# Minibinder variants against DNA-binding protein HU

The target was DNA-binding protein HU from Bacteroidales.

Target sequence: MNNKEFISELSRRFVYTNKDTTQLVSSVISIMTQQLQDGNTVAIQGFGTFEVRKKLERISINPATQQRMLIPPKLVLTYKPSAILKEKFK

Starting binder: SMSRFEILSKESAELLEELAKQFNDLADELAKKEEEEGPDDEDEIKIELSRIFAKIIEKIAEDKKKANQ

Predicted structure:
């Protein structure tokens, strides 16, 4: 799903079918999460770009015991704000 | 375009605040689920996304209120 289609659908649903915003919010988050888990980048005009990367399993050292620890793999969300929003959040 | 933007012109700060609240409520619900059932990678992504959206929308709503005063 491209960002124009995403924004258009949100605007239409928010303005015309504004009876159950809870379901809209859940749907938006679920759709974005699915796209990100599939390895797609989600770009929203005016907001920025979201990406999920998978950090692989690795070994680290426990600072308290100096022993090796297994760090399990996890998903990491990256958000890059649009230029406009970067100015607002400085 | 013009019709949708006009609907959002003056009242949009209040609508944006409500939308931000819905994103925070979703994140709160998922965080409670995580507390009861343990961590889940998918739910953690949803929580983080919801908090980011809420924060951005709150900032936009705040700026619109200042512009209208």
């Amino acid at each position: 799903m491209n960002n124009k289609e995403f924004i258009s659908e949100l605007s239409r649903r928010f303005v015309y079918t504004n009876k159950d915003t809870t379901q809209l919010v859940s749907s938006v988050i679920s759709i974005m999460t699915q796209q990100l888990q599939d390895g797609n980048t989600v770009a929203i005009q005016g907001f920025g770009t979201f990406e999920v990367r998978k950090k692989l399993e690795r070994i680290s050292i426990n600072p308290a015991t100096q022993q090796r620890m297994l760090i399990p793999p996890k998903l990491v969300l990256t958000y890059k704000p649009s230029a406009i929003l970067k100015e607002k959040f400085k | 375009s013009m019709s949708r933007f006009e609907i959002l012109s003056k009242e949009s700060a209040e609508l944006l605040e409500e939308l931000a609240k819905q994103f925070n409520d979703l994140a709160d619900e998922l965080a409670k689920k995580e507390e009861e059932e343990g961590p889940d990678d998918e739910d953690e992504i949803k929580i983080e996304l919801s908090r980011i959206f809420a924060k951005i929308i709150e900032k936009i709503a705040e700026d619109k209120k200042k512009a209208n005063q």

All structures and binding effects described here came from computation rather than experiment.

## Round 1: I7G/F23V

I7G/F23V gave a worse predicted binder than the starting design, which remained the baseline. Binder Ile7 in helix 1 and Phe23 in helix 2 both lost hydrophobic bulk. Neither design could be placed reliably on the target, so contacts could not explain the result.

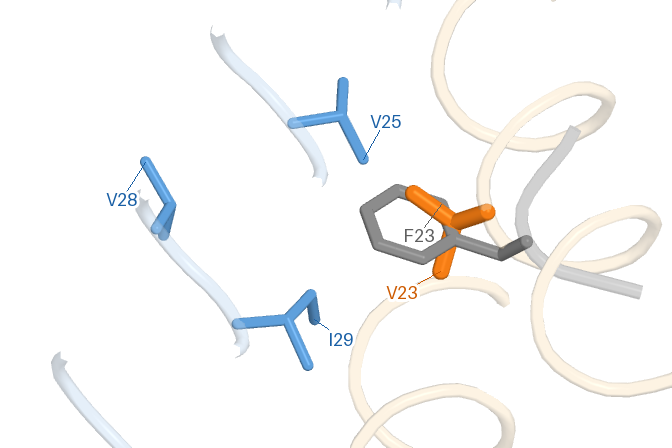
F23V near target Val25, Val28 and Ile29, with the old side chain gray, the new one orange and target residues blue. In every panel, a dashed line is a polar contact in that particular model; the text follows the consensus of the predictions, so the two can differ.

## Round 2: L49E

With L49E, the complex was predicted to form less readily, and the mutation was dropped. It replaced hydrophobic Leu49 in binder helix 3 with a charged residue, but the binding mode was uncertain before and after.

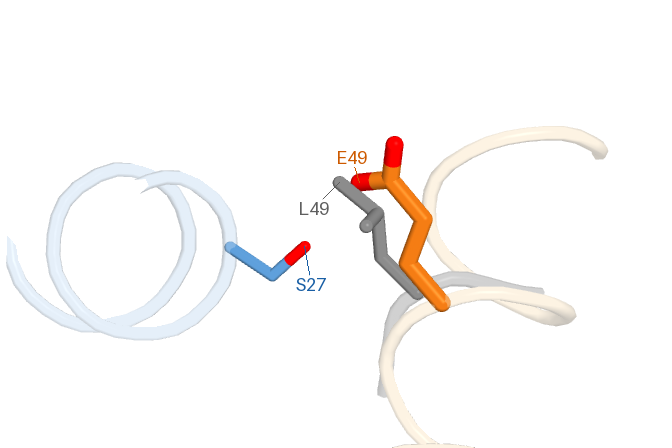
L49E near target Ser27, with the old binder laid onto the new pose.

## Round 3: I45S

Here I45S lowered predicted binding and was not kept. Binder Ile45, in helix 3, became small and polar. Again, there were no dependable contacts to interpret.

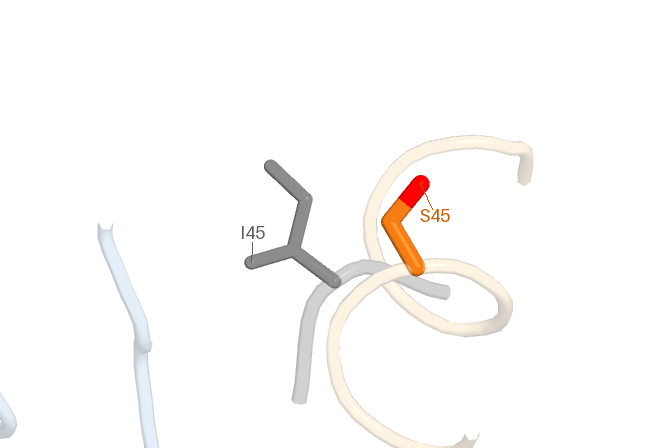
I45S, with the old binder laid onto the new pose and no target residue close enough to draw.

## Round 4: D43M/I60F

The model estimated that D43M/I60F boosted binding, and this helix 3 pair entered the baseline. The binder now had a defined placement, with its Phe60 against target Asn3, Ile7, Phe47 and Lys88, while its Met43 made no consistent contact. The aromatic ring may have helped anchor the helix, although neither mutation was tested alone.

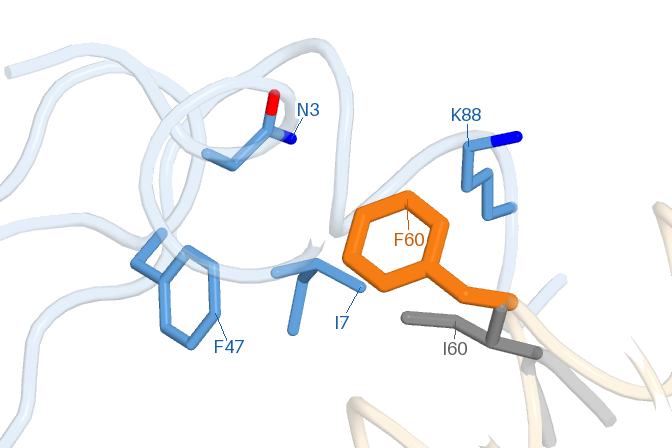
I60F among target Asn3, Ile7, Phe47 and Lys88.

## Round 5: I45N

I45N sent predicted binding far below the baseline. Binder Ile45 had rested against target Thr33, Val52 and Leu75, whereas the variant could not be placed reliably. A polar amide probably suited this largely hydrophobic patch poorly.

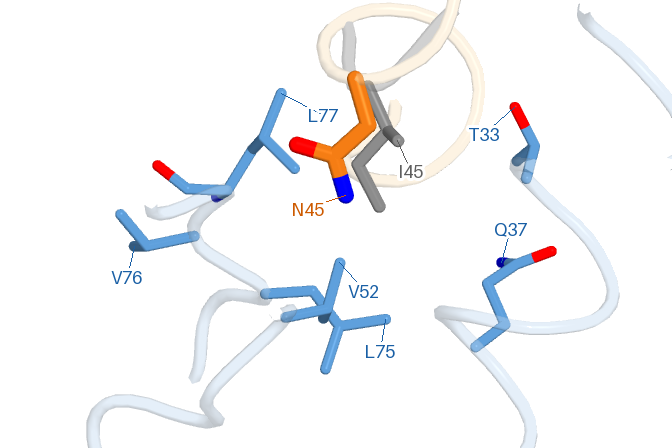
I45N laid onto the earlier pose, near target Thr33, Val52 and Leu75.

## Round 6: L49E

L49E, now tried alongside the retained mutations, made a far worse predicted binder. Binder Leu49 had nestled among target Met32, Leu36, Phe50 and Leu77, and with glutamate the binding mode became uncertain. Burying a charge among these nonpolar side chains would likely be costly.

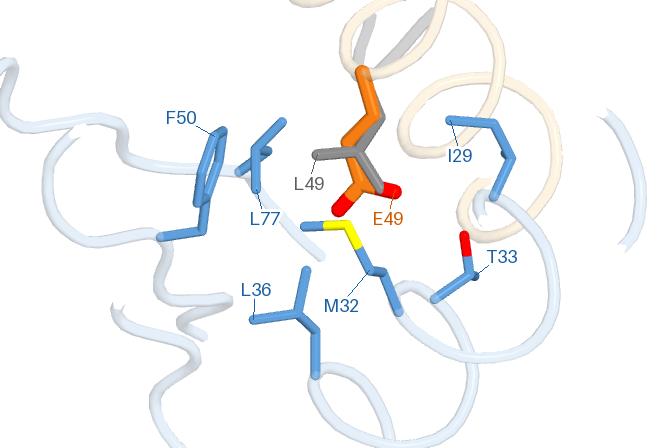
L49E laid onto the earlier pose, near target Met32, Leu36, Phe50 and Leu77.

## Round 7: K46H

Upon K46H, the modelled complex formed far less readily. Lys46 in binder helix 3 had lain against target Ile29 and Thr33, and the variant had no clear placement. Lysine's flexible hydrocarbon stem may have provided a fit that the shorter histidine could not.

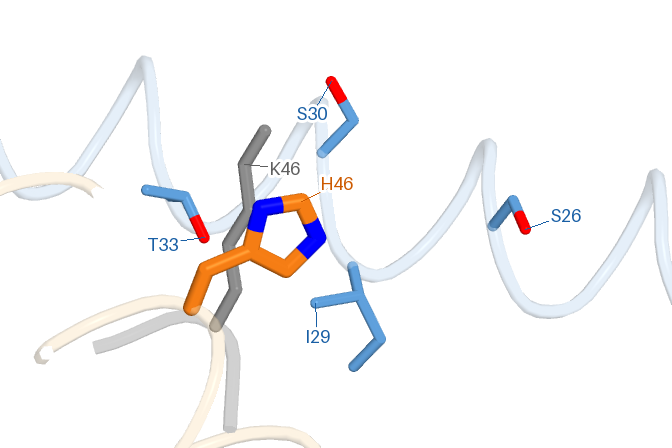
K46H beside target Ser26, Ile29, Ser30 and Thr33.

## Round 8: L49G

Here L49G sharply lowered predicted binding. It removed the binder side chain that had met target Met32, Leu36, Phe50 and Leu77, leaving the complex ill defined. Since glycine added no charge, the hydrophobic filling itself seemed to matter, though glycine could also have loosened the helix.

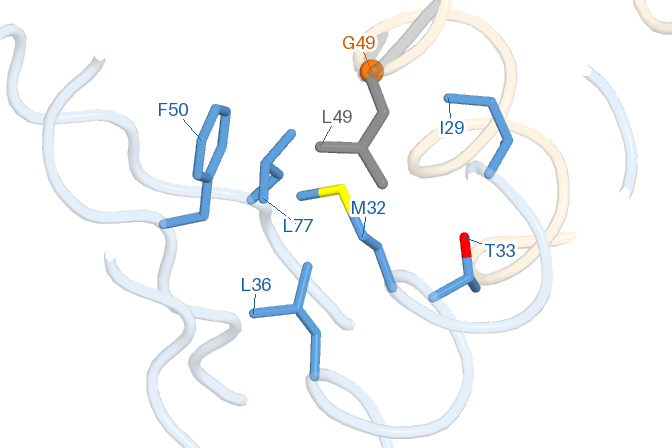
L49G laid onto the earlier pose, near target Met32, Leu36, Phe50 and Leu77.

## Round 9: S50I

The model estimated that S50I greatly diminished binding. Ser50 in binder helix 3 had only grazed target Ile29, and the isoleucine variant lacked a dependable placement. There may have been too little room for a bulky, branched residue.

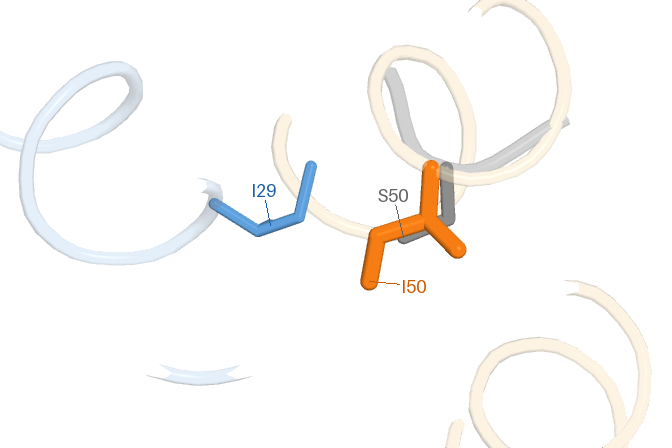
S50I laid onto the earlier pose, beside target Ile29.

## Round 10: K46Y

With K46Y, predicted binding was far down against the baseline. The contacts of binder Lys46 with target Ile29 and Thr33 gave way to an uncertain binding mode. As with histidine, a rigid ring appeared to be a poor substitute for a flexible, charged chain.

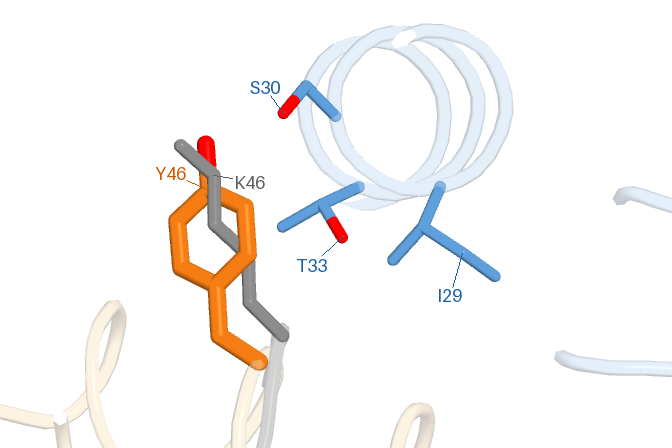
K46Y beside target Ile29, Ser30 and Thr33.

## Round 11: E11L

E11L gave a far better predicted binder and was carried forward. Neither glutamate nor leucine at this binder loop position touched the target consistently. Elsewhere, binder Phe5 gained contacts with target Gly46 and Ile84, and binder Leu8 with target Phe47. The benefit was therefore probably indirect, perhaps through helping helix 1 settle against the target.

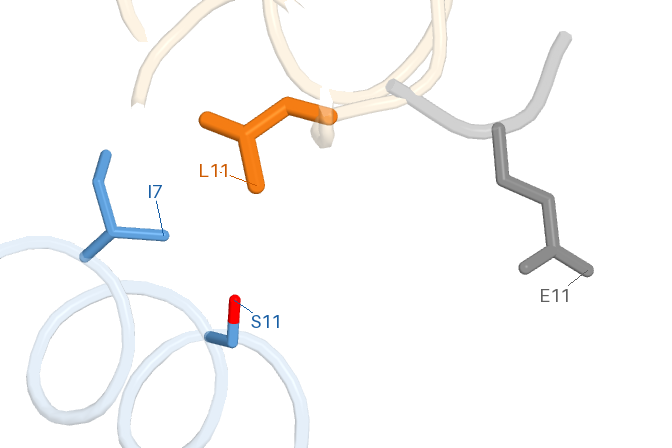
E11L near target Ile7 and Ser11, with the old binder laid onto the new pose.

## Round 12: I56R

Upon I56R, the complex was predicted to form much less readily. Ile56 in binder helix 3 had contacted target Phe47, Leu85 and Phe89, of which arginine kept only Phe47. Binder Lys55 also lost target Phe89, and binder Lys59 and Phe60 lost target Lys88. A charge in this hydrophobic patch likely disturbed the neighboring turns of the helix.

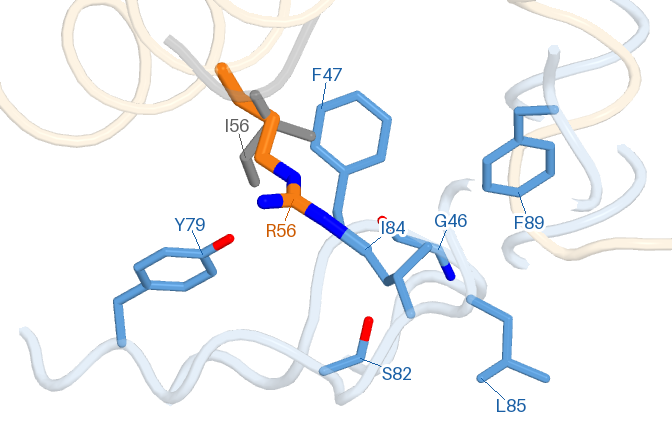
I56R among target residues including Phe47, Leu85 and Phe89.

## Round 13: K46I

Here K46I lowered computed binding steeply. Binder Lys46 had again lain along target Ile29 and Thr33, while the variant could not be positioned with confidence. Hydrophobicity alone seemed insufficient, suggesting a role for lysine's reach or charge.

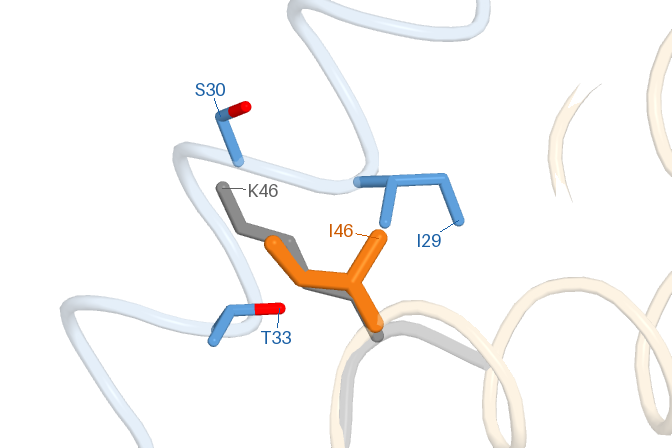
K46I beside target Ile29, Ser30 and Thr33.

## Round 14: I45Y

By the model's estimate, I45Y strongly diminished binding. The fit of binder Ile45 against target Thr33, Val52 and Leu75 gave way to an unresolved placement. Together with the serine and asparagine results, this suggested that the site favored a medium-sized, nonpolar side chain.

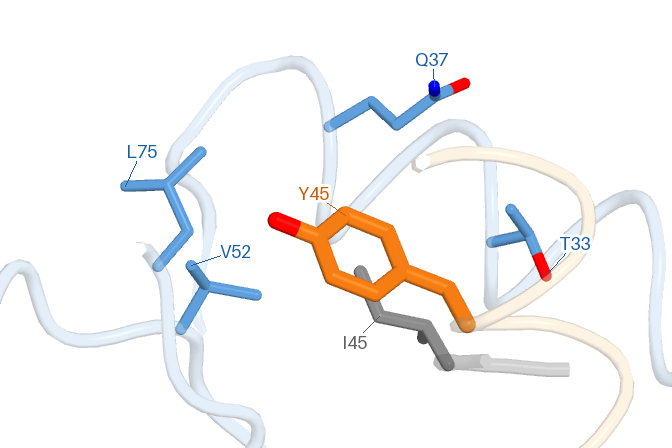
I45Y among target Thr33, Gln37, Val52 and Leu75.

## Round 15: E42T

E42T left predicted binding about level with the baseline and was not adopted. Glu42 in binder helix 3 had leaned on target Gln37. Threonine kept that contact and added a hydrogen bond to it, which perhaps gained little because it replaced bonds to water.

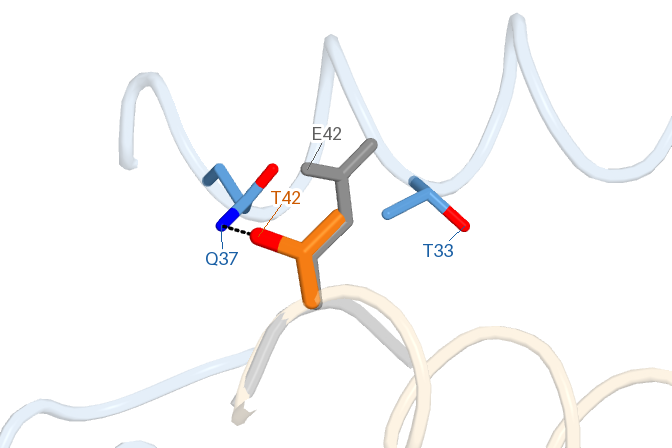
E42T beside target Thr33 and Gln37.

## Round 16: D41E/E42D

D41E/E42D produced a far worse predicted binder. In binder helix 3, Glu41 preserved the contacts of Asp41 with target Lys74 and Leu75, including a hydrogen bond to the Leu75 backbone. The shorter binder Asp42 only brushed target Gln37 and Thr33, while binder Leu11 gained a contact with target Phe14. These modest shifts did not readily explain so large a drop.

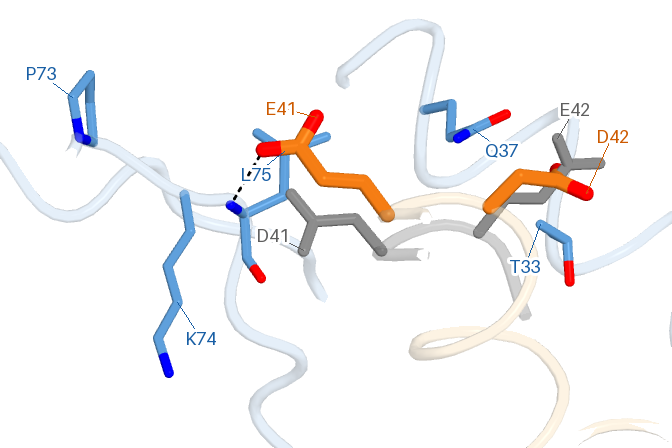
D41E/E42D near target Thr33, Gln37, Lys74 and Leu75.

## Round 17: R4M

Upon R4M, the modelled complex formed more readily, and the mutation joined the baseline. Arg4 in binder helix 1 had scarcely reached target Gln45. Methionine lay against target Ile44 and Phe47, and its backbone hydrogen-bonded to that of Gln45. Binder Phe5 added a backbone-to-backbone hydrogen bond with target Gly46, and binder Phe60 reached target Phe89.

In exchange, binder Asp41 lost its hydrogen bond to target Leu75, and binder Lys55 and Lys59 lost target Phe89 and Lys88, respectively. The closer, more hydrophobic fit of helix 1 apparently outweighed these losses.

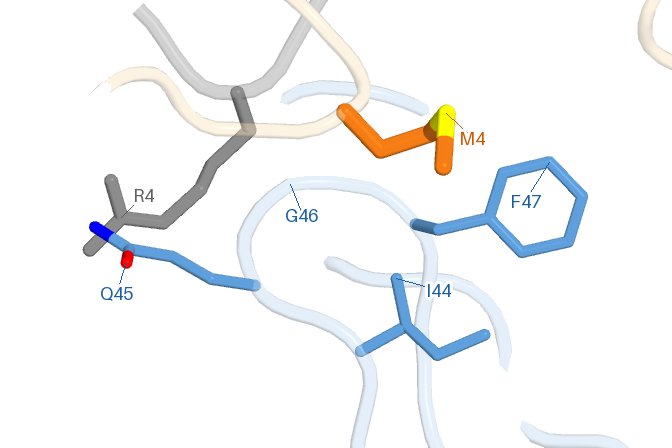
R4M near target Ile44, Gln45, Gly46 and Phe47, with the old binder laid onto the new pose.

## Round 18: K46L/F53M

Here K46L/F53M greatly lowered predicted binding, and the placement became uncertain. Binder Lys46 had touched target Ile29 and Thr33, while Phe53 on the same helix had spanned target Ile29, Met32, Ile44, Phe47 and Phe50. Losing the ring may have hurt, but earlier rounds suggested that replacing Lys46 could have been enough.

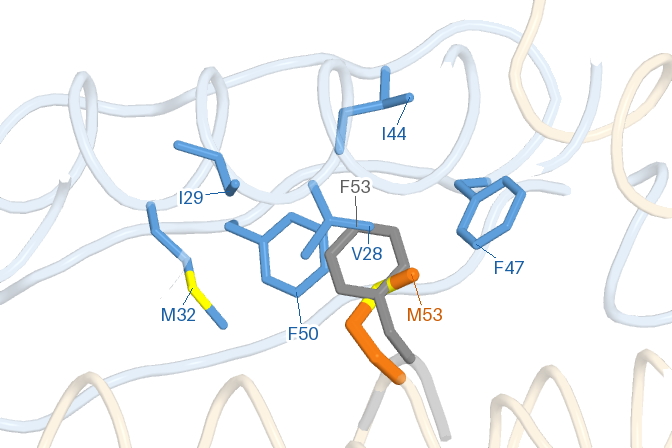
F53M among target Ile29, Met32, Ile44, Phe47 and Phe50.

## Round 19: K46L/I56F

The model estimated that K46L/I56F severely diminished binding, so the baseline stood. Binder Lys46 had met target Ile29 and Thr33, and binder Ile56 had met target Phe47 and Leu85, but the variant had no trustworthy placement. Phenylalanine may have crowded its site, though its effect could not be separated from the loss of lysine.

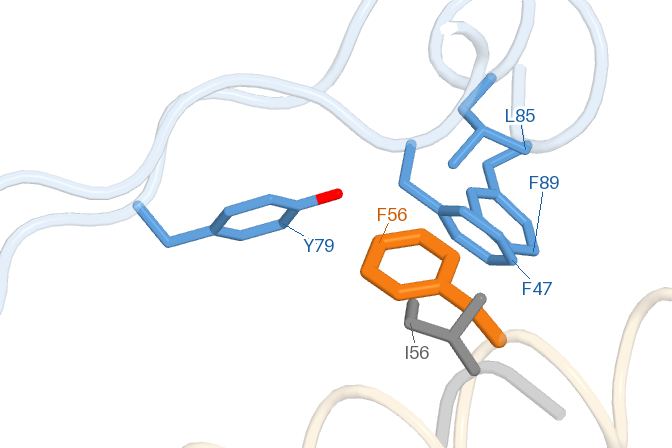
I56F among target Phe47, Tyr79, Leu85 and Phe89.

## Final design: R4M/E11L/D43M/I60F

The best design carried R4M/E11L/D43M/I60F. Its predicted binding was far better than that of the start, and its interface was modelled with confidence.

Final binder: SMSMFEILSKLSAELLEELAKQFNDLADELAKKEEEEGPDDEMEIKIELSRIFAKIIEKFAEDKKKANQ

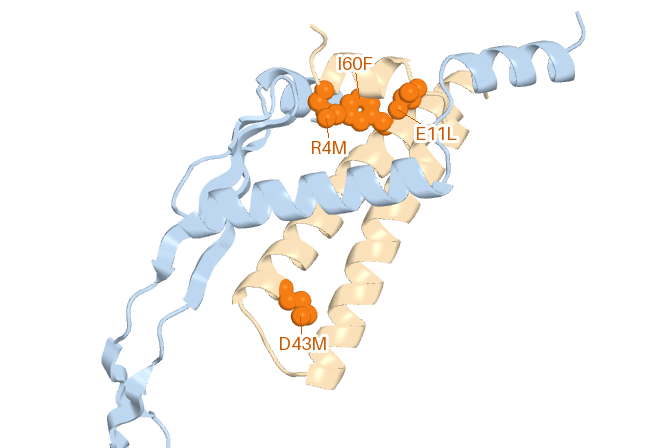
The final complex, with the target pale blue, the binder pale orange and side chains that differ from the start as orange spheres.

## What the target wanted from a binder

The predictions favored a hydrophobic stripe along binder helix 3. Medium-sized aliphatic residues suited three positions: Ile45 against target Val52 and Leu75, Leu49 among target Met32, Leu36, Phe50 and Leu77, and Ile56 against target Phe47 and Leu85. The binder's aromatic Phe53 and Phe60 extended the stripe, although neither position was tested alone. Binder Lys46 was preferred over every replacement tried, and small Ser50 over isoleucine.

In helix 1, the predictions favored nonpolar Met4, which with binder Phe5 and Leu8 covered the target segment from Ile44 to Phe47 through packing and backbone hydrogen bonds. Leucine was favored at binder position 11 despite having no steady contact. Binder Phe23 and Leu26 in helix 2 lay against target Ile29. Polar links included a hydrogen bond from binder Gln22 to target Thr22 and a salt bridge from binder Asp63 to target Lys88, both untested.

The predictions disfavored putting charged or polar residues in the stripe, removing the side chain of binder Leu49, adding bulk at binder positions 45 or 50, and swapping the acidic residues at 41 and 42. An extra hydrogen bond to target Gln37 brought no predicted gain.